# Charge and shape at an antibody interface with SpoVG

This site on the bacterial putative septation protein SpoVG posed a problem of mixed chemistry. Its strands and loops carried many arginines, interspersed with acidic residues and exposed hydrophobic side chains. A binder had to cover the nonpolar patches without leaving the neighbouring charges deprived of both water and a partner.

Target sequence: MEITDIQFRHLNEEGRLRALVSVTFDRTFAVHDIKVIDGPERLFLAMPSRRMPDGRYRDIVHPVGSEMREKLEQAVLKEYRQTVESRNG

Starting antibody Fv: VH: EVQLVESGGGLVQPGGSLRLSCAASGFTFEEYFMNWVRQAPGKGLEWVGQIENYEHDGTTHYAESVKGRFTISRDDSKNSLYLQMNSLKTEDTAVYYCARLEYGSEYGMDYWGQGTTVTVSS VL: DIVMTQTPLSLSVTPGQPASISCKSSQSVLDDGGINLLNWVLQKPGQSPQRLIYEASNRASGVPDRFSGSGSGTDFTLKISRVEAEDVGVYYCMQGYHGDTFGQGTKLEIK

Modelled complex:
Amino acid sequence: MEITDIQFRHLNEEGRLRALVSVTFDRTFAVHDIKVIDGPERLFLAMPSRRMPDGRYRDIVHPVGSEMREKLEQAVLKEYRQTVESRNG
Amino acid sequence: EVQLVESGGGLVQPGGSLRLSCAASGFTFEEYFMNWVRQAPGKGLEWVGQIENYEHDGTTHYAESVKGRFTISRDDSKNSLYLQMNSLKTEDTAVYYCARLEYGSEYGMDYWGQGTTVTVSS
Amino acid sequence: DIVMTQTPLSLSVTPGQPASISCKSSQSVLDDGGINLLNWVLQKPGQSPQRLIYEASNRASGVPDRFSGSGSGTDFTLKISRVEAEDVGVYYCMQGYHGDTFGQGTKLEIK
């Protein structure tokens, strides 16, 4: 499964939520509302989630396995940094 | 490799307090919801509570049996999960496990620690 | 709270024979997205619990294909097509729809 497009929306300079991102896989399947989060130690990705009846959150989509999780995160964060630099440049 | 190591168990009298720790390694701790689950001697598993990740401000949820007496916290900079247990009862005697939630509740708990034993006895 | 009821509570099986464990919830654990928030967990003697099945029917990584889960809503089943000696332990179902609650456990032994 190959990442074929990454599009950022709602870039924010402040707060924990830095961006909403749409990722297209194999040019055929897109996932919207993946988040770039400014965490205490590093930027990381959060998957789209919904609020359960008991008030807890649950992801509605996720990478299967650590290899795919790392691949997705590295690709999106690389593109995020480049996009932020271009916007400031 | 993912590792979870509980500590802080011991013998305590009813009405006492105890604080458990869970040290995490091998993953980005701040991204994950974390759980406490206990097992009384000779009994089944009982969920104690959950703490959500950094994105969700570390929001906590508790089983009714411990609500108001137990407090879950986390320190993401130390990769550590905590369980503060107050007003302990003999029925709180159990092995306490910390467990990582994989991608919300739909995946369940994918890694468990080895547990730490709490004994509440006169 | 959602009560999870397992049957049987104990099961003695000859090696190579099938085994089946039932789990019933007091309320539906099917979410609005059509996902059953039902897990199966195995605790082998002297070990910490380990995940077997998630979303009612998906095997966790490293779980042999002789394990299968099925069911929806309130009625769920774990099946082992051919029981092996390493399968001994206590099997729990767990719902994650509202709170997390476990069934009572089913002890599987070899005859």

All complexes were modelled and all binding outcomes predicted from them; nothing was measured. Numbering is sequential along each chain rather than by an antibody scheme. Each round mutated the best design so far, called the parent, and was judged against it.

## 1. Heavy-chain E31->Y

Variant heavy-chain E31->Y showed a predicted loss in affinity. In the parent, this CDR-H1 glutamate formed salt bridges with target R42 and R69 and lay against target F44, although it also sat near the like charge of target E73. Tyrosine removed the charge, and the variant could not be placed reliably on the target. The salt bridges were probably worth more than any relief from repulsion.

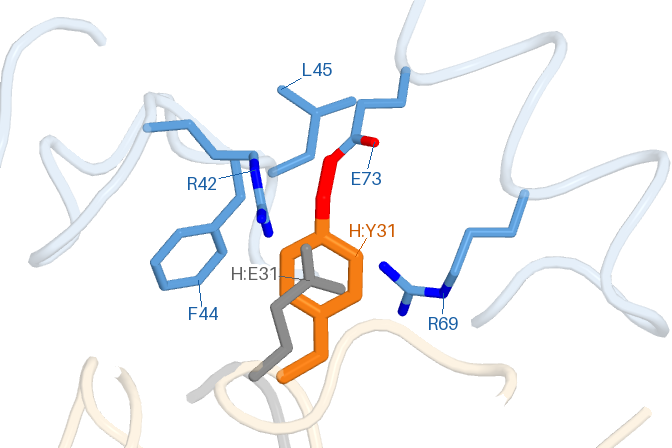
Heavy-chain E31->Y is shown with the old side chain in gray, the new one in orange and target residues, including R42, F44, R69 and E73, in blue. The close-ups each come from a single predicted structure, whose polar contacts are dashed; a bond that most other predictions lack is treated as absent in the text.

## 2. Heavy-chain H56->D / light-chain D31->E

Predicted affinity fell after heavy-chain H56->D / light-chain D31->E. The CDR-H2 histidine had rested against target Y57, while the CDR-L1 aspartate paired with target R50 and R58. The variant's binding geometry was uncertain. Aspartate may have been a poor partner for the aromatic ring, or the longer glutamate may have misplaced its charge, but the effects could not be separated.

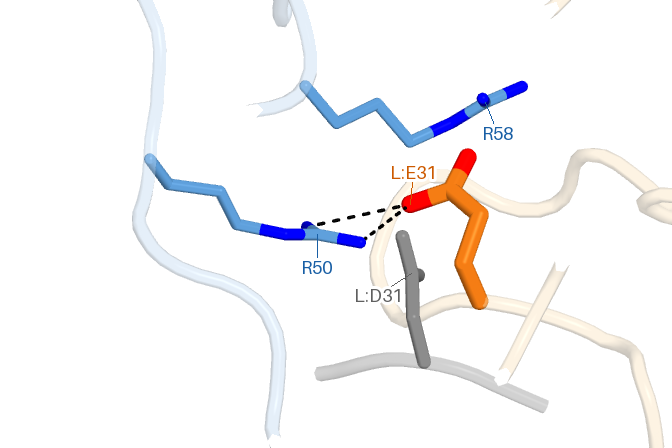
Light-chain D31->E is shown beside target R50 and R58.

## 3. Heavy-chain Y54->I

For binding, heavy-chain Y54->I was predicted to be detrimental. This CDR-H2 tyrosine had spread across target R16, I37, G39, P40 and F44, with its backbone hydrogen-bonded to that same arginine. No dependable complex emerged for the mutant. Isoleucine is hydrophobic too, but its shorter, branched side chain probably could not cover the surface that a flat ring did.

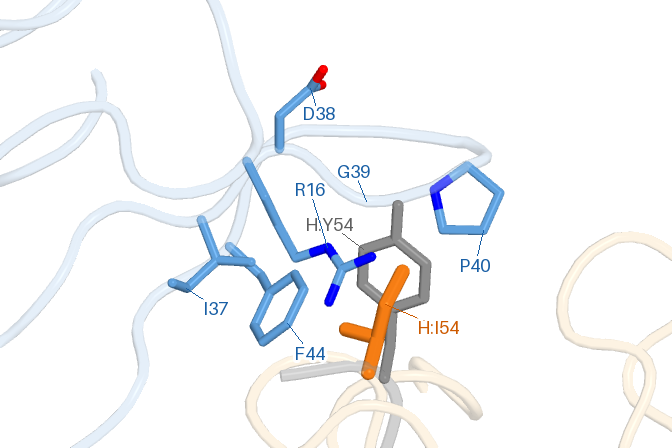
Heavy-chain Y54->I is shown among target R16, I37, G39, P40 and F44.

## 4. Light-chain D31->A

Modelled against the target, light-chain D31->A lost affinity. Alanine removed the carboxylate that had bridged target R50 and R58, and the model no longer settled on a clear arrangement. As a lone mutation, it suggested that the acid facing these arginines was useful to the parent.

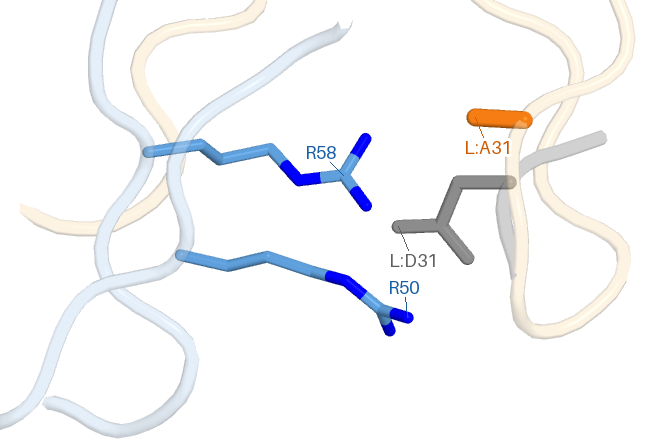
Light-chain D31->A is drawn with target R50 and R58.

## 5. Heavy-chain Y54->A / S105->Y

Computed affinity was reduced after heavy-chain Y54->A / S105->Y. The first mutation removed the ring covering the patch around target I37 and F44. The second put a large ring into CDR-H3, where serine had only grazed target R58. Lost packing and added crowding were both plausible, and without a trustworthy structure neither could be singled out.

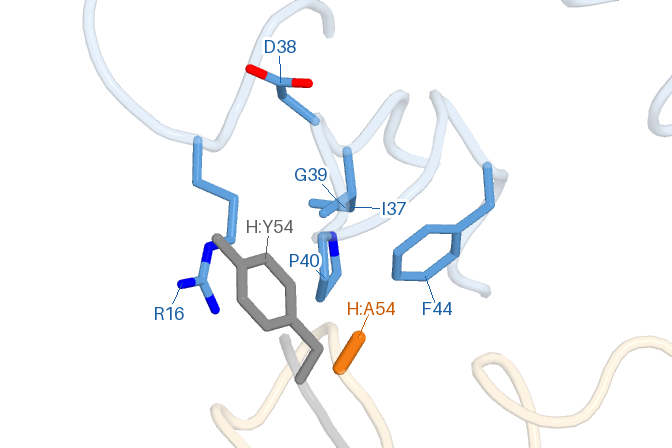
Heavy-chain Y54->A is drawn with target R16, I37, G39, P40 and F44.

## 6. Heavy-chain F33->L / light-chain G99->D

The pair heavy-chain F33->L / light-chain G99->D was detrimental to predicted binding. The CDR-H1 phenylalanine had contacted target Y57, and the CDR-L3 glycine had hydrogen-bonded through its backbone to target D54 and R56. The new contacts were unresolved. Leucine gave up aromatic packing, while aspartate may have been repelled by target D54; either could have contributed.

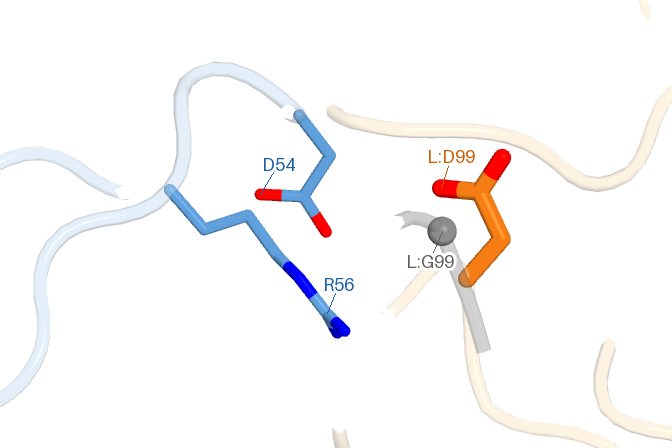
Light-chain G99->D is shown next to target D54 and R56.

## 7. Heavy-chain H56->F

Variant heavy-chain H56->F gave a computed loss in affinity. Phenylalanine might seem a natural replacement for a histidine lying against target Y57, yet it yielded no convincing complex. Histidine's smaller size or its polar nitrogens may have mattered, though the parent's contacts did not explain the preference.

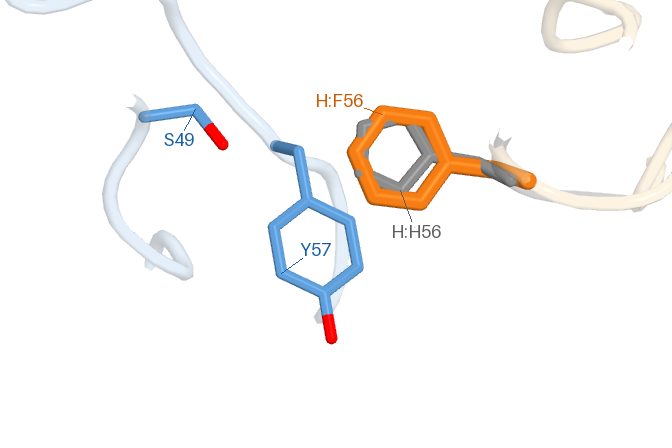
Heavy-chain H56->F is shown with target S49 and Y57.

## 8. Heavy-chain Y32->Q / G104->Y

Affinity was predicted to drop after heavy-chain Y32->Q / G104->Y. Both original residues made only marginal contact, the CDR-H1 tyrosine with target R69 and the CDR-H3 glycine with target R58 and D59. The variant's placement remained in doubt. Losing one ring could have unsettled CDR-H1, and adding another could have crowded CDR-H3, but the contacts established neither.

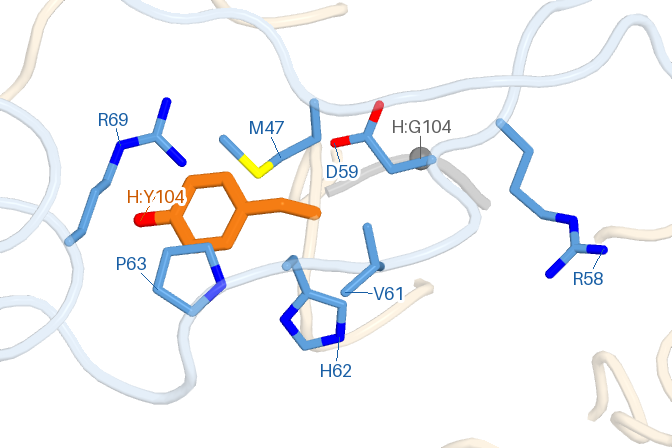
Heavy-chain G104->Y is laid onto the parent's pose near target M47, R58, D59 and H62.

## 9. Heavy-chain H56->W / light-chain Y97->M

In the prediction, heavy-chain H56->W / light-chain Y97->M harmed binding. Tryptophan enlarged the ring facing target Y57, while flexible methionine replaced a CDR-L3 tyrosine that had leaned on target M52 and P53. No reliable geometry resulted. The loss fitted a preference for histidine at heavy-chain 56, although the light-chain mutation could also have been responsible.

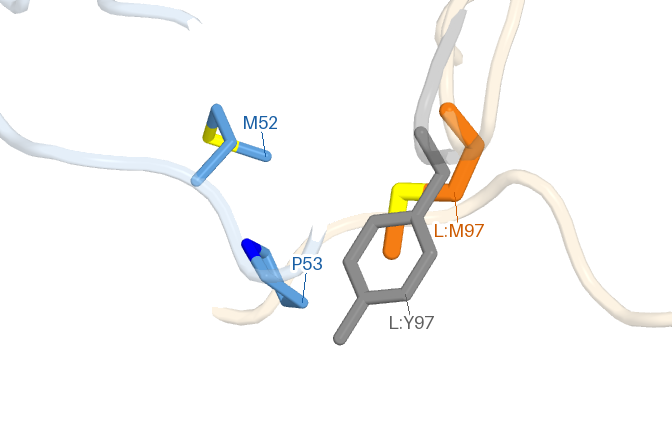
Light-chain Y97->M is shown beside target M52 and P53.

## 10. Heavy-chain H56->Y / light-chain Y97->I

Variant heavy-chain H56->Y / light-chain Y97->I registered a loss in modelled affinity. It altered the same contacts, with target Y57 on one side and target M52 and P53 on the other, and its orientation was likewise uncertain. Every replacement of heavy-chain H56 had now appeared in a poorer variant, but only phenylalanine had been tested alone.

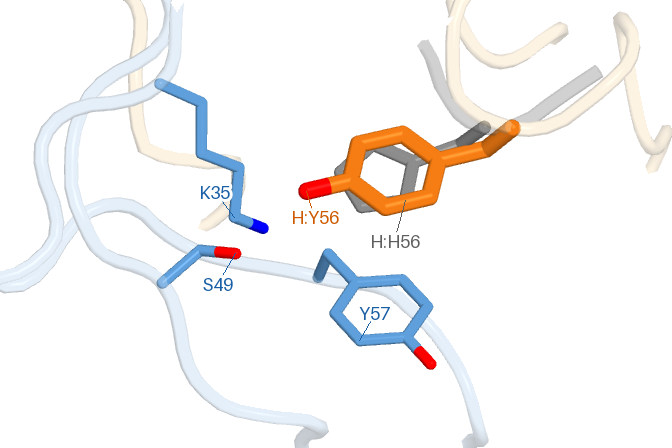
Heavy-chain H56->Y is superimposed on the parent's pose with target K35, S49 and Y57.

## 11. Heavy-chain G104->K

Expected affinity was lower after heavy-chain G104->K. Glycine had sat at the edge of contact with target R58 and D59. Lysine could in principle have paired with the aspartate, but no credible complex supported that. Repulsion from the arginine, a lack of room or a backbone shape requiring glycine could each account for the loss.

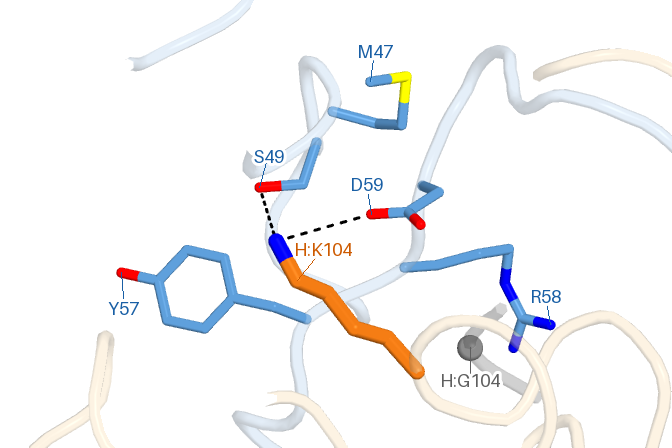
Heavy-chain G104->K is drawn with target M47, Y57, R58 and D59.

## 12. Heavy-chain Y103->E

As far as computed binding went, heavy-chain Y103->E was detrimental. This CDR-H3 tyrosine had nestled against target H62 and R69 and hydrogen-bonded to the latter. Glutamate offered the arginine an opposite charge, but the variant had no well-defined fit, suggesting that charge could not substitute for the ring's reach and surface. The starting design remained the parent.

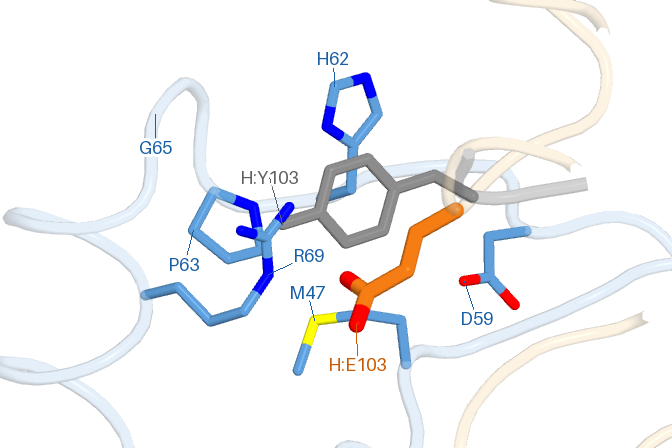
Heavy-chain Y103->E is shown among target M47, H62, P63 and R69.

## 13. Light-chain G99->L

Variant light-chain G99->L showed a predicted gain in affinity. Leucine kept the backbone hydrogen bond to target D54, gave up the one to target R56, and added packing against both residues. Nearby, light-chain Y97 lost contact with target M52, as did light-chain H98 with target P53. Across the interface, heavy-chain E30 settled against target G39 and E41 and hydrogen-bonded to the E41 backbone.

The added nonpolar surface probably helped, since even charged residues offer carbon atoms to lie against, but the distant changes suggested that a shift of the whole Fv also contributed. This variant became the parent.

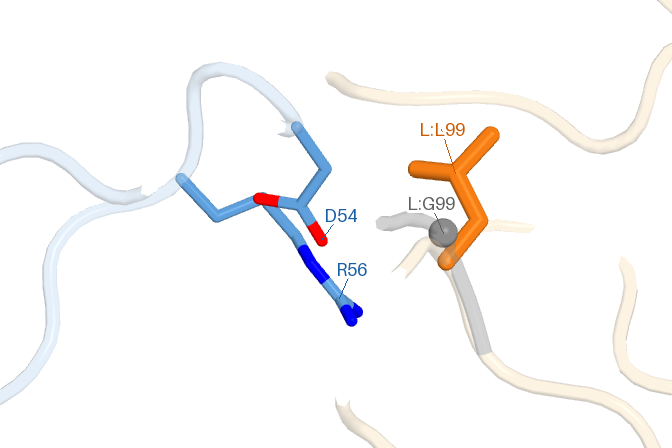
Light-chain G99->L is drawn with target D54 and R56.

## 14. Heavy-chain Y32->W / light-chain G96->R

Predicted affinity improved after heavy-chain Y32->W / light-chain G96->R. In the current parent, the tyrosine both lay against target R69 and hydrogen-bonded to it; tryptophan retained only the packing. In CDR-L3, arginine preserved glycine's backbone hydrogen bond to target R56 while bringing a like charge close to it.

Neither local change obviously explained the gain. Elsewhere, however, heavy-chain Q50 and the backbone of light-chain L99 gained hydrogen bonds to target R56, and heavy-chain framework H61 gained one to the backbone of target G55. These may have outweighed the repulsion and the leucine's lost packing against target R56. Both mutations were carried forward, with their separate contributions unknown.

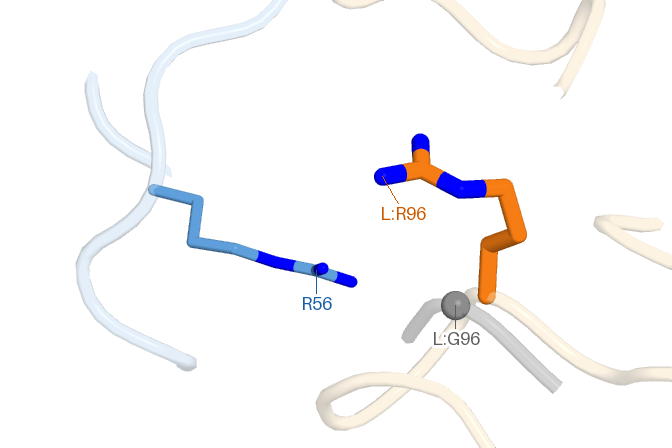
Light-chain G96->R is shown beside target R56.

## 15. Heavy-chain S105->G

For binding, heavy-chain S105->G was predicted to be strongly beneficial. Serine had only brushed target H62 in the parent, and glycine made similarly faint contact with target R58, so direct contacts did not explain so large a gain. Glycine permits backbone angles that are costly for other residues and may have let CDR-H3 lie against the target with less strain. The mutation was kept in the new parent.

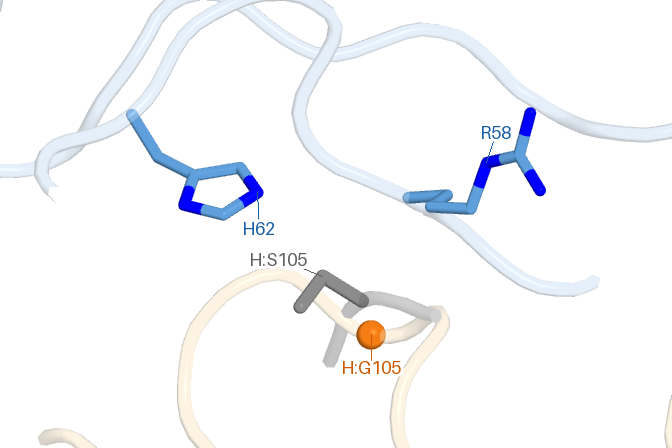
Heavy-chain S105->G is drawn with target R58 and H62.

## 16. Heavy-chain Y54->F

Variant heavy-chain Y54->F showed essentially no change in computed affinity. Phenylalanine covered target R16, I37, G39, P40 and F44 as tyrosine had, and the backbone hydrogen bond to the arginine survived. Set beside the isoleucine result on an earlier parent, this suggested that the ring mattered and the hydroxyl was dispensable. The parent was retained with its tyrosine.

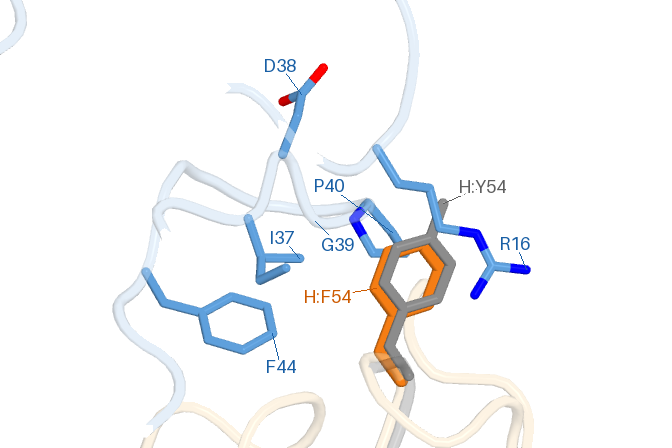
Heavy-chain Y54->F is shown against target R16, I37, G39, P40 and F44.

## What the target asks of a binder

The best design combined heavy-chain Y32->W / S105->G with light-chain G96->R / G99->L. Its predicted binding was far better than that of the start, and its interface was modelled with confidence.

Final sequence: VH: EVQLVESGGGLVQPGGSLRLSCAASGFTFEEWFMNWVRQAPGKGLEWVGQIENYEHDGTTHYAESVKGRFTISRDDSKNSLYLQMNSLKTEDTAVYYCARLEYGGEYGMDYWGQGTTVTVSS VL: DIVMTQTPLSLSVTPGQPASISCKSSQSVLDDGGINLLNWVLQKPGQSPQRLIYEASNRASGVPDRFSGSGSGTDFTLKISRVEAEDVGVYYCMQRYHLDTFGQGTKLEIK

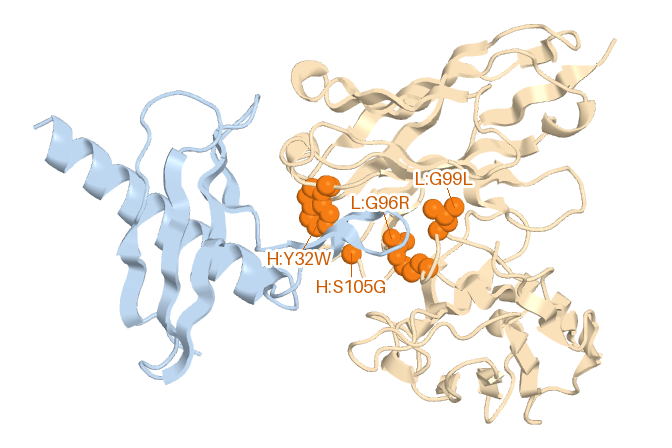
The whole final complex is shown with the target in pale blue, the binder in pale orange and the side chains that differ from the start as orange spheres.

The predictions favoured rings over the target's nonpolar surfaces: tyrosine or phenylalanine at heavy-chain 54 for the patch around target I37 and F44, tyrosine at heavy-chain 103 for target H62 and R69, and histidine at heavy-chain 56 for target Y57. In the final model, heavy-chain F33 also met target Y57, and heavy-chain W32 lay against target R69.

Around those rings, the favoured design answered basic residues with acids. Heavy-chain E31, E55 and D57 paired with target R42, K35 and R16, respectively, and light-chain D31, D32 and D100 with target R58, R50 and R56. Only position 31 of each chain was tested, and in both cases removing the acid lowered predicted affinity.

In the third CDRs, the predictions favoured glycine at heavy-chain 104 and 105, the former making a backbone-to-backbone hydrogen bond with target D59, and leucine at light-chain 99 beside target D54. Heavy-chain W32 and light-chain R96 were supported only as a pair. The computed results argued against neutralising the tested acids, trading the central rings for aliphatic or charged side chains, and placing a long side chain at heavy-chain 104.